A nanobody against a phage-associated Cro-like protein

The surface covered by this nanobody was largely hydrophobic. It brought together the target's N-terminus, two helical stretches and the loops beside them, and offered a cluster of phenylalanines bordered by backbone groups and charged side chains. The target was a putative phage-associated Cro-like protein from Lactobacillales.

Target sequence: MFVNLKRLKAERVAKGMTQDEISKNLEWSKAKYTKLENGYSKLGADDLAKIANIIGIEDMNIFFNFDVDEMERERTKQLVS

Starting nanobody (VHH, 120 residues): EVQLVESGGGLVKPGGSLRLSCAASGFTFSTALNAWFRQAPGKEREFVSAIFDDGSAIYADSVKGRFTISRDNAKNSLYLQMNSLRAEDTAVYYCAAKVRISSTTPRDYWGQGTLVTVSS

Backbone model:
Amino acid sequence: MFVNLKRLKAERVAKGMTQDEISKNLEWSKAKYTKLENGYSKLGADDLAKIANIIGIEDMNIFFNFDVDEMERERTKQLVS
Amino acid sequence: EVQLVESGGGLVKPGGSLRLSCAASGFTFSTALNAWFRQAPGKEREFVSAIFDDGSAIYADSVKGRFTISRDNAKNSLYLQMNSLRAEDTAVYYCAAKVRISSTTPRDYWGQGTLVTVSS
């Protein structure tokens, strides 16, 4: 899985939400949310999107960590070669 | 080596549709996270959509309901169907793949980009 679960937890905590509170907003059991956040269950795209919406995340790349600066470096290498 | 080649960009009027394609070579697609990004003039590159190995997809709020990402693993190709296009969708669109070459750190690969212009 390429999802940064440590970042997911950090963003929930920064919003001031407990796991119980976010679970209630998602209409999930606390156990379902806790297993996903701790990596004991596979986090799918739809569930990640619901979590991100509740927390208020607008840039989903914070969970995927594509390196946009690396792309610029790679393009420059290709032009010079 | 890994190569990503985008196509399908062009000029379209607001409300129109375009389908972007990204052909991949040099890696096993089933082990990659695939995504589309875009960069409008004078702006930072932004996330548009990603598709997971199980085929489920996630979208930026600004494109949700209008764009559809899909992947054909047999053809090693990634697609972005863009409907109800707006002027603010004008950007260079980039195909990206996060590929695990070894058991350690995944590596990011990017295409060269394809320009989409939405103008009256």
């Amino acid at each position: 899985m390429f999802v940064n679960l440590k970042r997911l937890k950090a963003e929930r905590v920064a919003k001031g939400m407990t796991q119980d509170e976010i679970s209630k907003n998602l209409e999930w059991s606390k156990a379902k949310y806790t297993k996903l956040e701790n990596g004991y269950s596979k986090l799918g795209a739809d569930d990640l999107a619901k979590i991100a919406n509740i927390i208020g995340i607008e840039d989903m790349n914070i969970f995927f960590n594509f390196d946009v600066d690396e792309m610029e470096r790679e393009r420059t290498k290709q032009l010079v070669s | 080596e890994v190569q990503l080649v985008e196509s399908g960009g062009g000029l379209v009027k607001p409300g129109g549709s375009l389908r972007l394609s990204c052909a991949a070579s040099g890696f096993t697609f089933s082990t990659a996270l695939n995504a589309w990004f875009r960069q409008a003039p004078g702006k930072e590159r932004e996330f548009v959509s990603a598709i997971f190995d199980d085929g489920s997809a996630i979208y930026a709020d600004s494109v949700k309901g209008r764009f559809t990402i899909s992947r054909d693993n047999a053809k090693n190709s990634l697609y972005l169907q863009m409907n109800s296009l707006r002027a603010e969708d004008t950007a260079v669109y980039y195909c990206a793949a996060k590929v695990r070459i070894s058991s350690t750190t995944p590596r990011d690969y990017w295409g060269q980009g394809t320009l989409v212009t939405v103008s009256s």

Residues were numbered sequentially along each chain, without an antibody numbering scheme. Each mutant was made from the best design so far, called the template, and ranked against it. All structures and binding effects were computed estimates, which only experiments could confirm.

1. Here, changing leucine 33 to isoleucine sharply lowered predicted binding. Leu33, in the binder's CDR1 loop, had rested against target Phe2, Phe64 and Phe66, whereas the mutant could not be placed reliably. The two side chains are equal in size, but isoleucine branches next to the backbone, so shape probably mattered among these rings. The starting design remained the template.

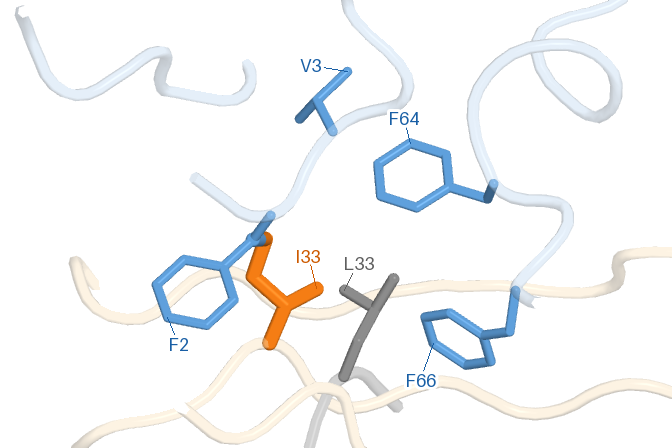
Leucine 33 to isoleucine, with the old side chain in gray, the new one in orange, and target Phe2, Val3, Phe64 and Phe66 in blue. The close-ups each come from a single predicted structure, whose polar contacts are dashed; some don't hold up in repeat predictions, and the text doesn't count them.

2. Predicted binding by the phenylalanine 52 to arginine mutant trailed far behind that of the template. In CDR2, Phe52 had covered target Val3, Gly44, Ala45 and Phe64. Arginine gave no dependable model of the complex, plausibly because a flexible, charged side chain suited this nonpolar patch poorly. The change was dropped.

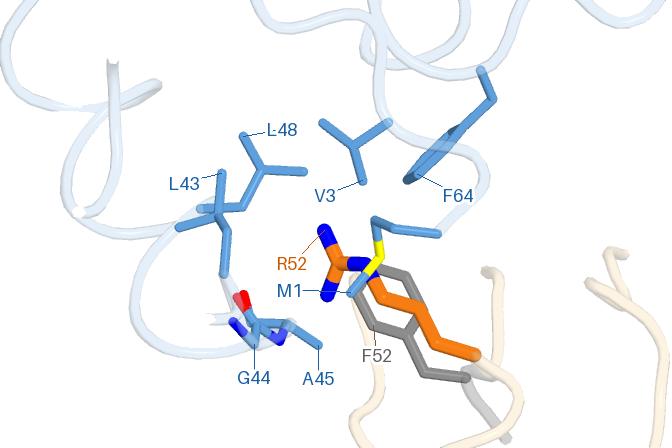
Phenylalanine 52 to arginine, overlaid on the template's pose near target Val3, Gly44, Ala45 and Phe64.

3. Relative to the template, aspartate 108 to phenylalanine made the modelled interaction much weaker. Asp108, in CDR3, had lain against target Phe66 and hydrogen-bonded to the backbone of target Asp67. The mutant's position was uncertain, but a phenyl ring cannot form that bond, which may explain the loss. Asp108 stayed.

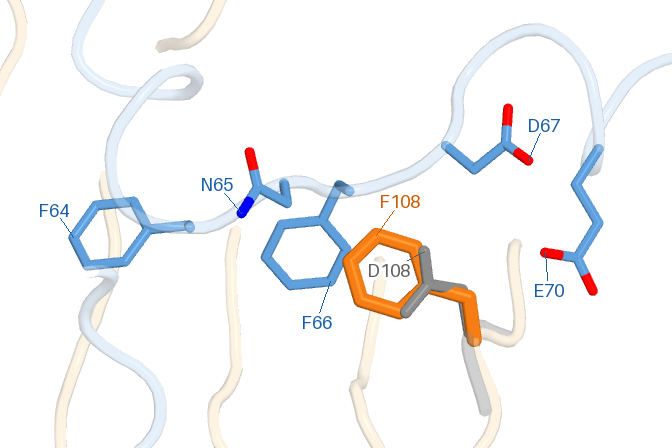
Aspartate 108 to phenylalanine, overlaid on the template's pose near target Asn65, Phe66 and Asp67.

4. As a result of changing proline 106 to aspartate, predicted affinity increased. This CDR3 position touched target Phe2 both before and after, while binder Ala50 lost its contact with target Phe64, so the contacts did not explain the gain. Removing proline's constraint on the backbone, or adding a charge, may have let the loop settle more favorably. The Asp106 mutant became the template.

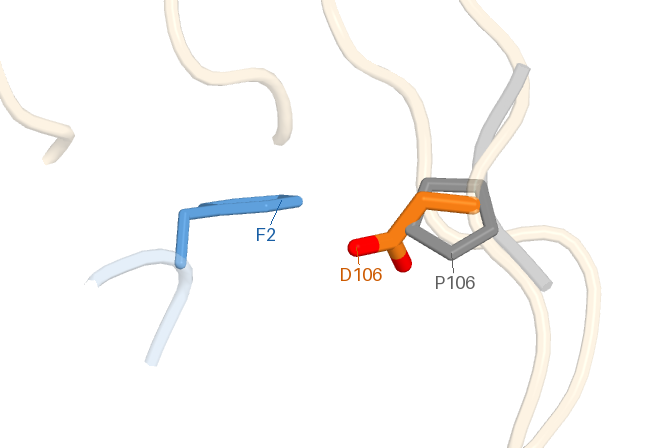
Proline 106 to aspartate beside target Phe2.

5. The phenylalanine 52 to tyrosine mutant's computed affinity decreased steeply. Tyrosine added only a hydroxyl to the ring that had met target Val3, Gly44, Ala45 and Phe64, yet no trustworthy bound arrangement emerged. The site may have lacked either room or a hydrogen-bond partner for that group. The template kept Phe52.

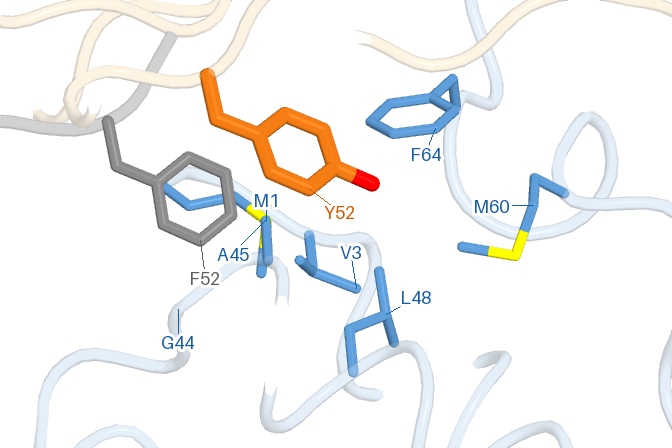
Phenylalanine 52 to tyrosine among target Val3, Gly44, Ala45 and Phe64.

6. With leucine 33 changed to asparagine and lysine 98 to isoleucine, affinity appeared far lower than the template's in the prediction. Binder Leu33 and Lys98, the latter in CDR3, had both leaned on target Phe2 and Phe66, and the lysine had also hydrogen-bonded to the target backbone. The mutant had no well-defined placement. Either a polar amide among the rings or the missing amine could have been responsible, and neither change was kept.

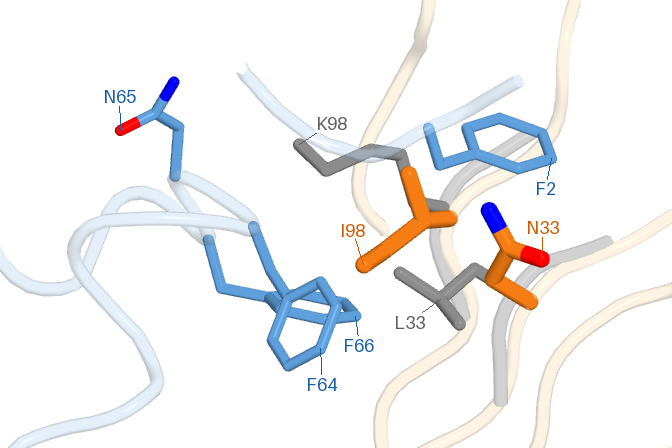
Leucine 33 to asparagine and lysine 98 to isoleucine, overlaid on the template's pose near target Phe2, Phe64, Asn65 and Phe66.

7. Here, changing serine 56 to glycine raised predicted binding. This CDR2 residue only grazed target Ala45 in either form, so direct contact offered no explanation. Glycine allows backbone angles that other residues disfavor and may have eased the turn of the loop. Gly56 joined Asp106 in the template.

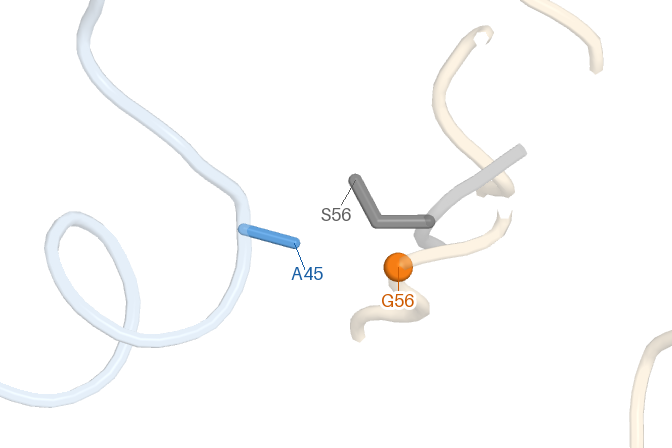
Serine 56 to glycine beside target Ala45.

8. Modelled binding by the lysine 98 to serine mutant fell far short of the template's. Lysine has a long hydrocarbon stem ending in an amine, and it had both lain along target Phe2 and Phe66 and bonded to the target backbone. Serine was probably too short for either role, and no reliable complex was found. Lys98 was retained.

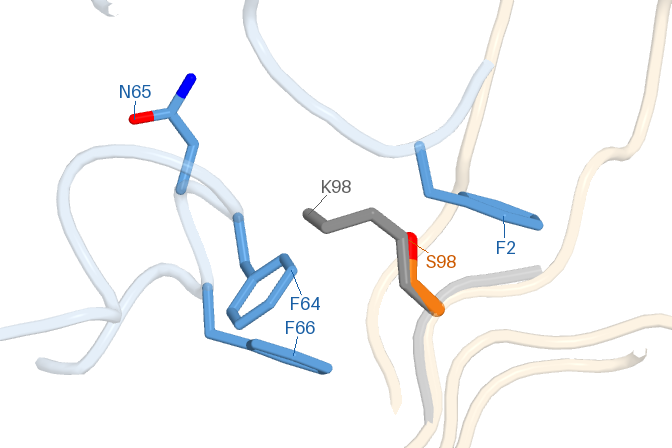
Lysine 98 to serine, overlaid on the template's pose near target Phe2, Phe64, Asn65 and Phe66.

9. Relative to the template, leucine 33 to phenylalanine together with isoleucine 58 to valine made the predicted interaction stronger. Binder Phe33 met target Phe2, Phe64 and Phe66 as leucine had, now with a ring that could pack against theirs. In CDR2, Val58 kept isoleucine's contacts with target Ala45 and Met60 but exchanged target Leu48 for Phe64. Better aromatic packing was a plausible reason, although neither change was tested alone. Both entered the template.

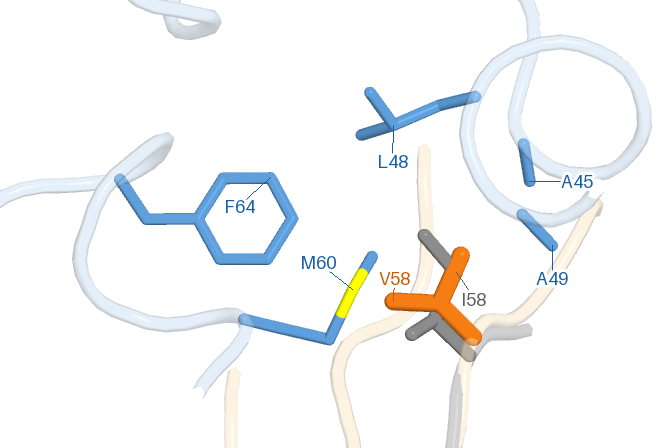
Isoleucine 58 to valine among target Ala45, Leu48, Ala49, Met60 and Phe64.

10. After phenylalanine 33 was changed to leucine and phenylalanine 52 to leucine, predicted affinity held about level. Binder Leu33 still reached target Phe2, Phe64 and Phe66. Binder Leu52 kept target Ala45 and Phe64 but lost Val3 and Gly44, while binder Asp54 gained a contact with target Gly44 and a hydrogen bond to the backbone of target Ala45. These additions may have offset the smaller side chains. With no net gain, the template was unchanged.

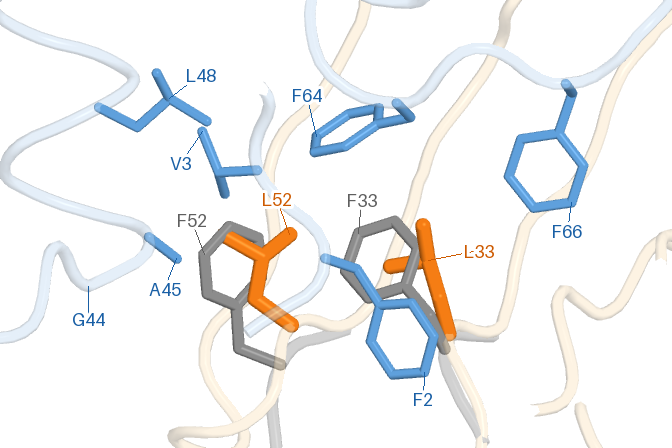
Phenylalanines 33 and 52 to leucine, with target Phe2, Val3, Gly44, Ala45, Phe64 and Phe66.

11. The arginine 100 to serine mutant's computed affinity decreased greatly. In the template, Arg100 of CDR3 hydrogen-bonded to the backbone of target Met1 and pressed against target Phe2. Serine lost the bond and only brushed the ring, and binder Asp106 also lost contact with it. Arginine therefore seemed to support the surrounding loop as well as gripping the target's N-terminus, and it was kept.

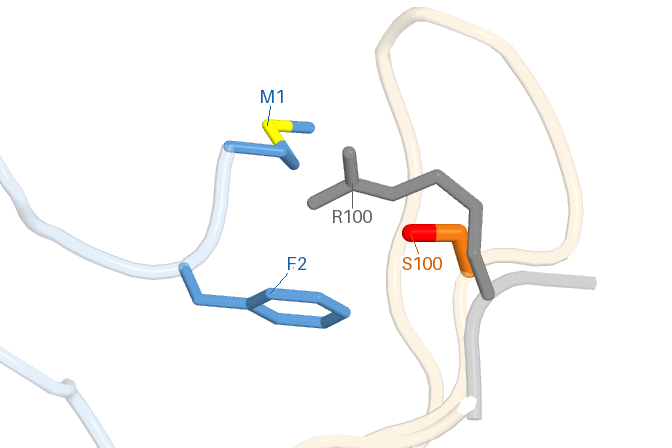
Arginine 100 to serine beside target Met1 and Phe2.

12. Predicted binding by the phenylalanine 52 to serine mutant lagged far behind the template's. The ring's contacts with target Val3, Gly44, Ala45 and Phe64 gave way to an unresolved binding mode. Serine is small and polar, and presumably left this patch uncovered. Leucine, tolerated in mutant 10, had at least preserved a nonpolar surface there. The change was discarded.

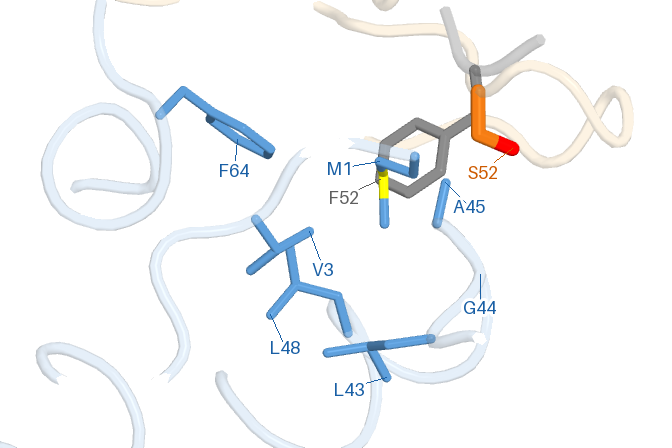
Phenylalanine 52 to serine among target Val3, Gly44, Ala45 and Phe64.

13. Compared with the template, aspartate 108 to glycine made the computed interaction far weaker. Glycine removed the side chain that had touched target Phe66 and bonded to the backbone of target Asp67, and the binder's placement became doubtful. Since both a bulky ring and the absence of a side chain had fared badly, the position probably depended on aspartate's short, hydrogen-bonding carboxylate. Asp108 remained.

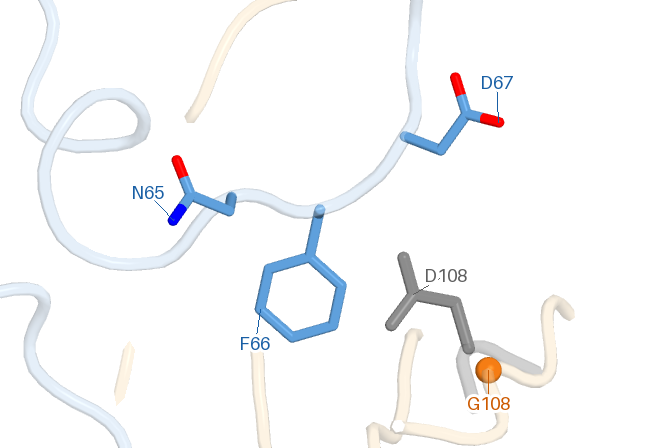
Aspartate 108 to glycine, overlaid on the template's pose near target Asn65, Phe66 and Asp67.

14. Judging by the prediction, the arginine 100 to leucine mutant's affinity was much lower than the template's. Leucine still lay against target Phe2, but the hydrogen bond to target Met1 disappeared, and binder Asp106 again parted from target Phe2. Hydrophobic contact alone was apparently no substitute for arginine's reach and polar tip. The template stood.

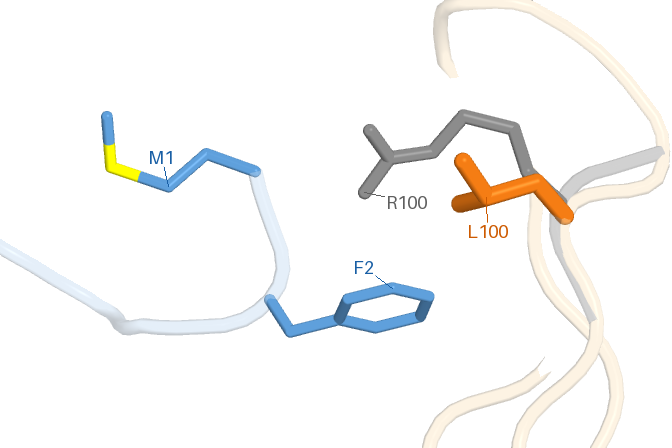
Arginine 100 to leucine beside target Met1 and Phe2.

15. Here, changing threonine 31 to leucine and phenylalanine 33 to valine greatly lowered predicted binding. In CDR1, Thr31 had only skimmed target Phe2, whereas Phe33 had sat among target Phe2, Phe64 and Phe66. The mutant yielded no convincing complex. Valine branches like the isoleucine of mutant 1, which made it the likelier cause, though an effect of binder Leu31 could not be excluded. Both changes were dropped.

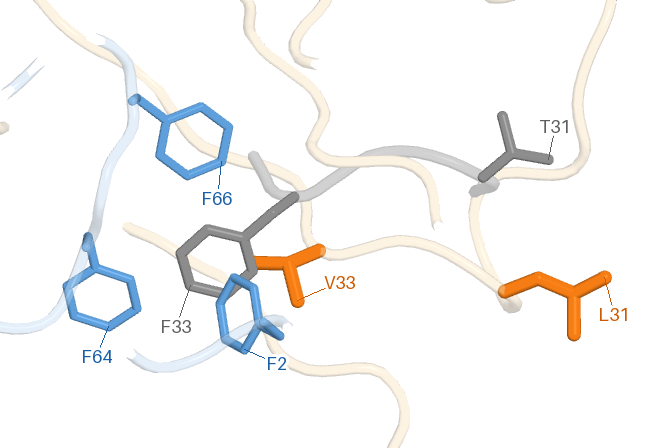
Threonine 31 to leucine and phenylalanine 33 to valine, with target Phe2, Phe64 and Phe66.

16. Computed binding by the lysine 98 to leucine mutant trailed the template's by a wide margin. Lys98 had contacted target Phe2 and Phe66 while hydrogen-bonding to the backbone of target Asn65. Leucine offered hydrocarbon but less reach and no amine, and the mutant could not be positioned with any certainty. Together with the serine result, this suggested a need for both length and a polar end. Lys98 stayed.

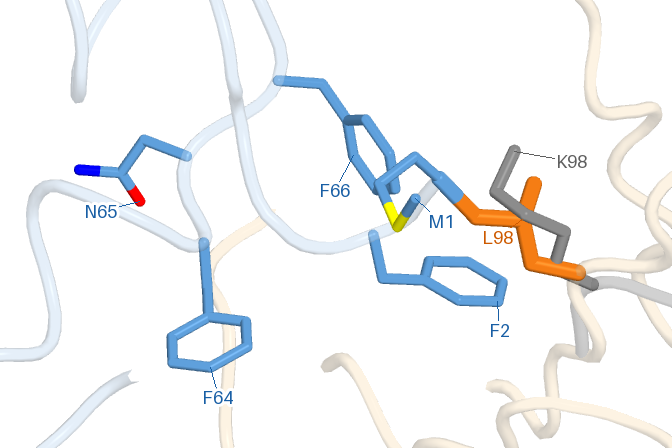
Lysine 98 to leucine among target Phe2, Phe64, Asn65 and Phe66.

17. Relative to the template, phenylalanine 33 to leucine with valine 58 to phenylalanine made the predicted interaction much weaker. Binder Leu33 kept the same aromatic partners, binder Phe58 added target Leu48 and Ala49 to valine's contacts, and binder Ala50 regained target Phe64. These wider contacts did not account for the loss. Because Leu33 had been tolerated in mutant 10, crowding by Phe58 was a reasonable guess, but that change was never isolated. Neither was carried forward.

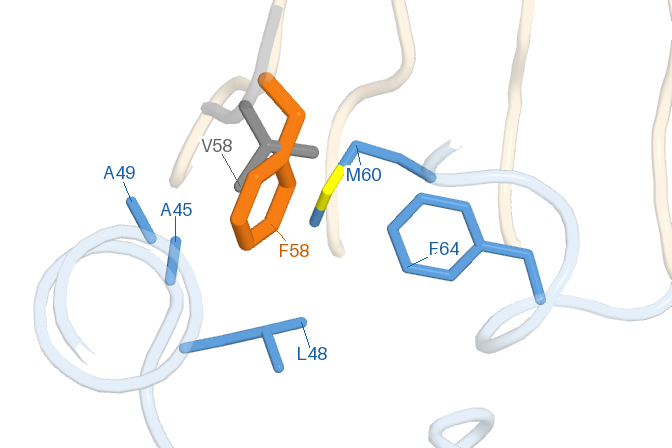
Valine 58 to phenylalanine among target Ala45, Leu48, Ala49, Met60 and Phe64.

18. As a result of changing arginine 100 to phenylalanine, expected affinity decreased sharply. A ring could in principle have stacked on target Phe2, but it could not replace the hydrogen bond to target Met1, and the model gave no clear bound orientation. The template kept Arg100.

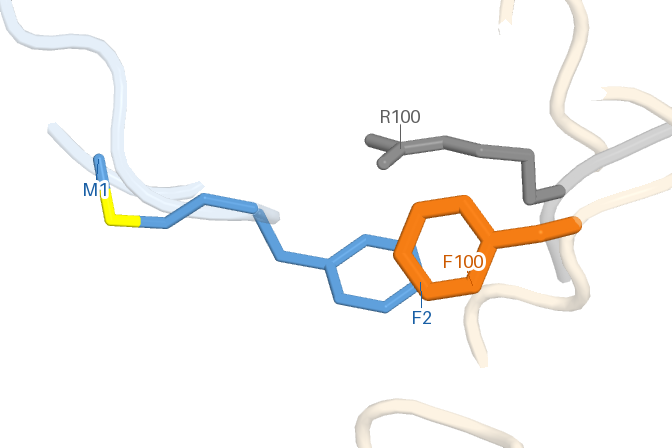
Arginine 100 to phenylalanine, overlaid on the template's pose near target Met1 and Phe2.

19. The arginine 100 to aspartate mutant's predicted affinity decreased greatly. Where arginine had engaged target Met1 and Phe2, aspartate produced no credible complex. Its side chain is short, oppositely charged and normally unable to donate a hydrogen bond, so polarity alone seemed insufficient. The change was not kept.

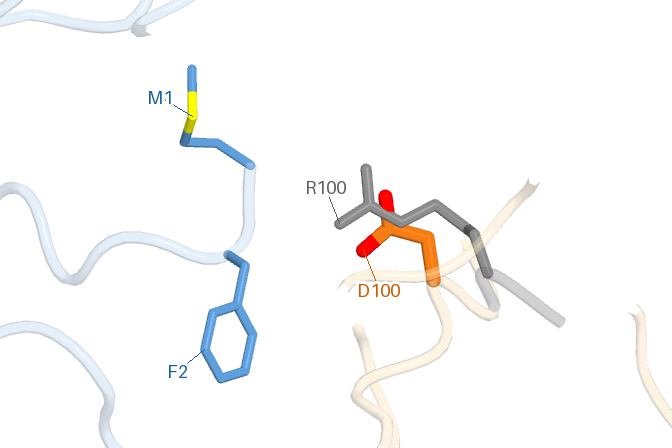
Arginine 100 to aspartate beside target Met1 and Phe2.

The best design overall was mutant 9, which carried leucine 33 to phenylalanine, serine 56 to glycine, isoleucine 58 to valine and proline 106 to aspartate. It ranked far above the start in predicted binding, and its interface was modelled with confidence.

Final sequence: EVQLVESGGGLVKPGGSLRLSCAASGFTFSTAFNAWFRQAPGKEREFVSAIFDDGGAVYADSVKGRFTISRDNAKNSLYLQMNSLRAEDTAVYYCAAKVRISSTTDRDYWGQGTLVTVSS

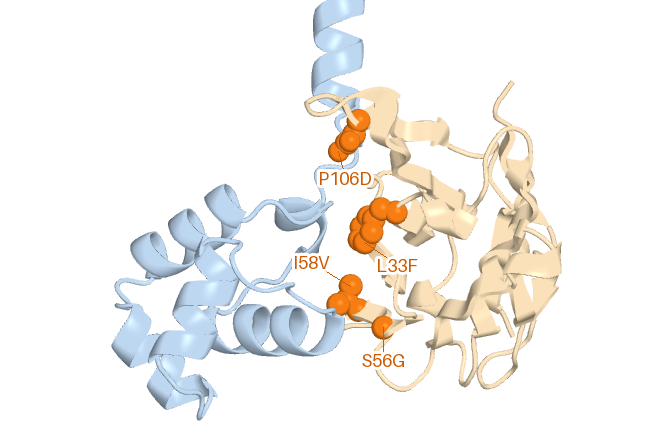
The whole final complex, with the target in pale blue, the binder in pale orange and the side chains that differ from the start as orange spheres.

The predictions favored a binder that surrounded target Phe2, Phe64 and Phe66 with well-fitted nonpolar side chains. On the binder, this meant phenylalanine at 33 paired with valine at 58, and phenylalanine at 52, although leucines at 33 and 52 together did about as well. Binder Ala35 and Ala96 and the framework residues Phe37, Arg45, Phe47 and Trp110 completed the packing, and binder Asp53 formed a salt bridge with target Lys42, but none of these was varied.

Around that core, the predictions favored CDR3 side chains that combined packing with hydrogen bonds to the target backbone: Lys98 to target Asn65, Arg100 to target Met1 and Asp108 to target Asp67. Every replacement tried at these positions was heavily disfavored. At the binder's margins, glycine at 56 and aspartate at 106 were preferred, possibly for their effect on loop shape. The choices to avoid were isoleucine at 33 and polar or charged groups at 52, even tyrosine's hydroxyl, and, on the weaker evidence of paired changes, valine or asparagine at 33 and a large ring at 58.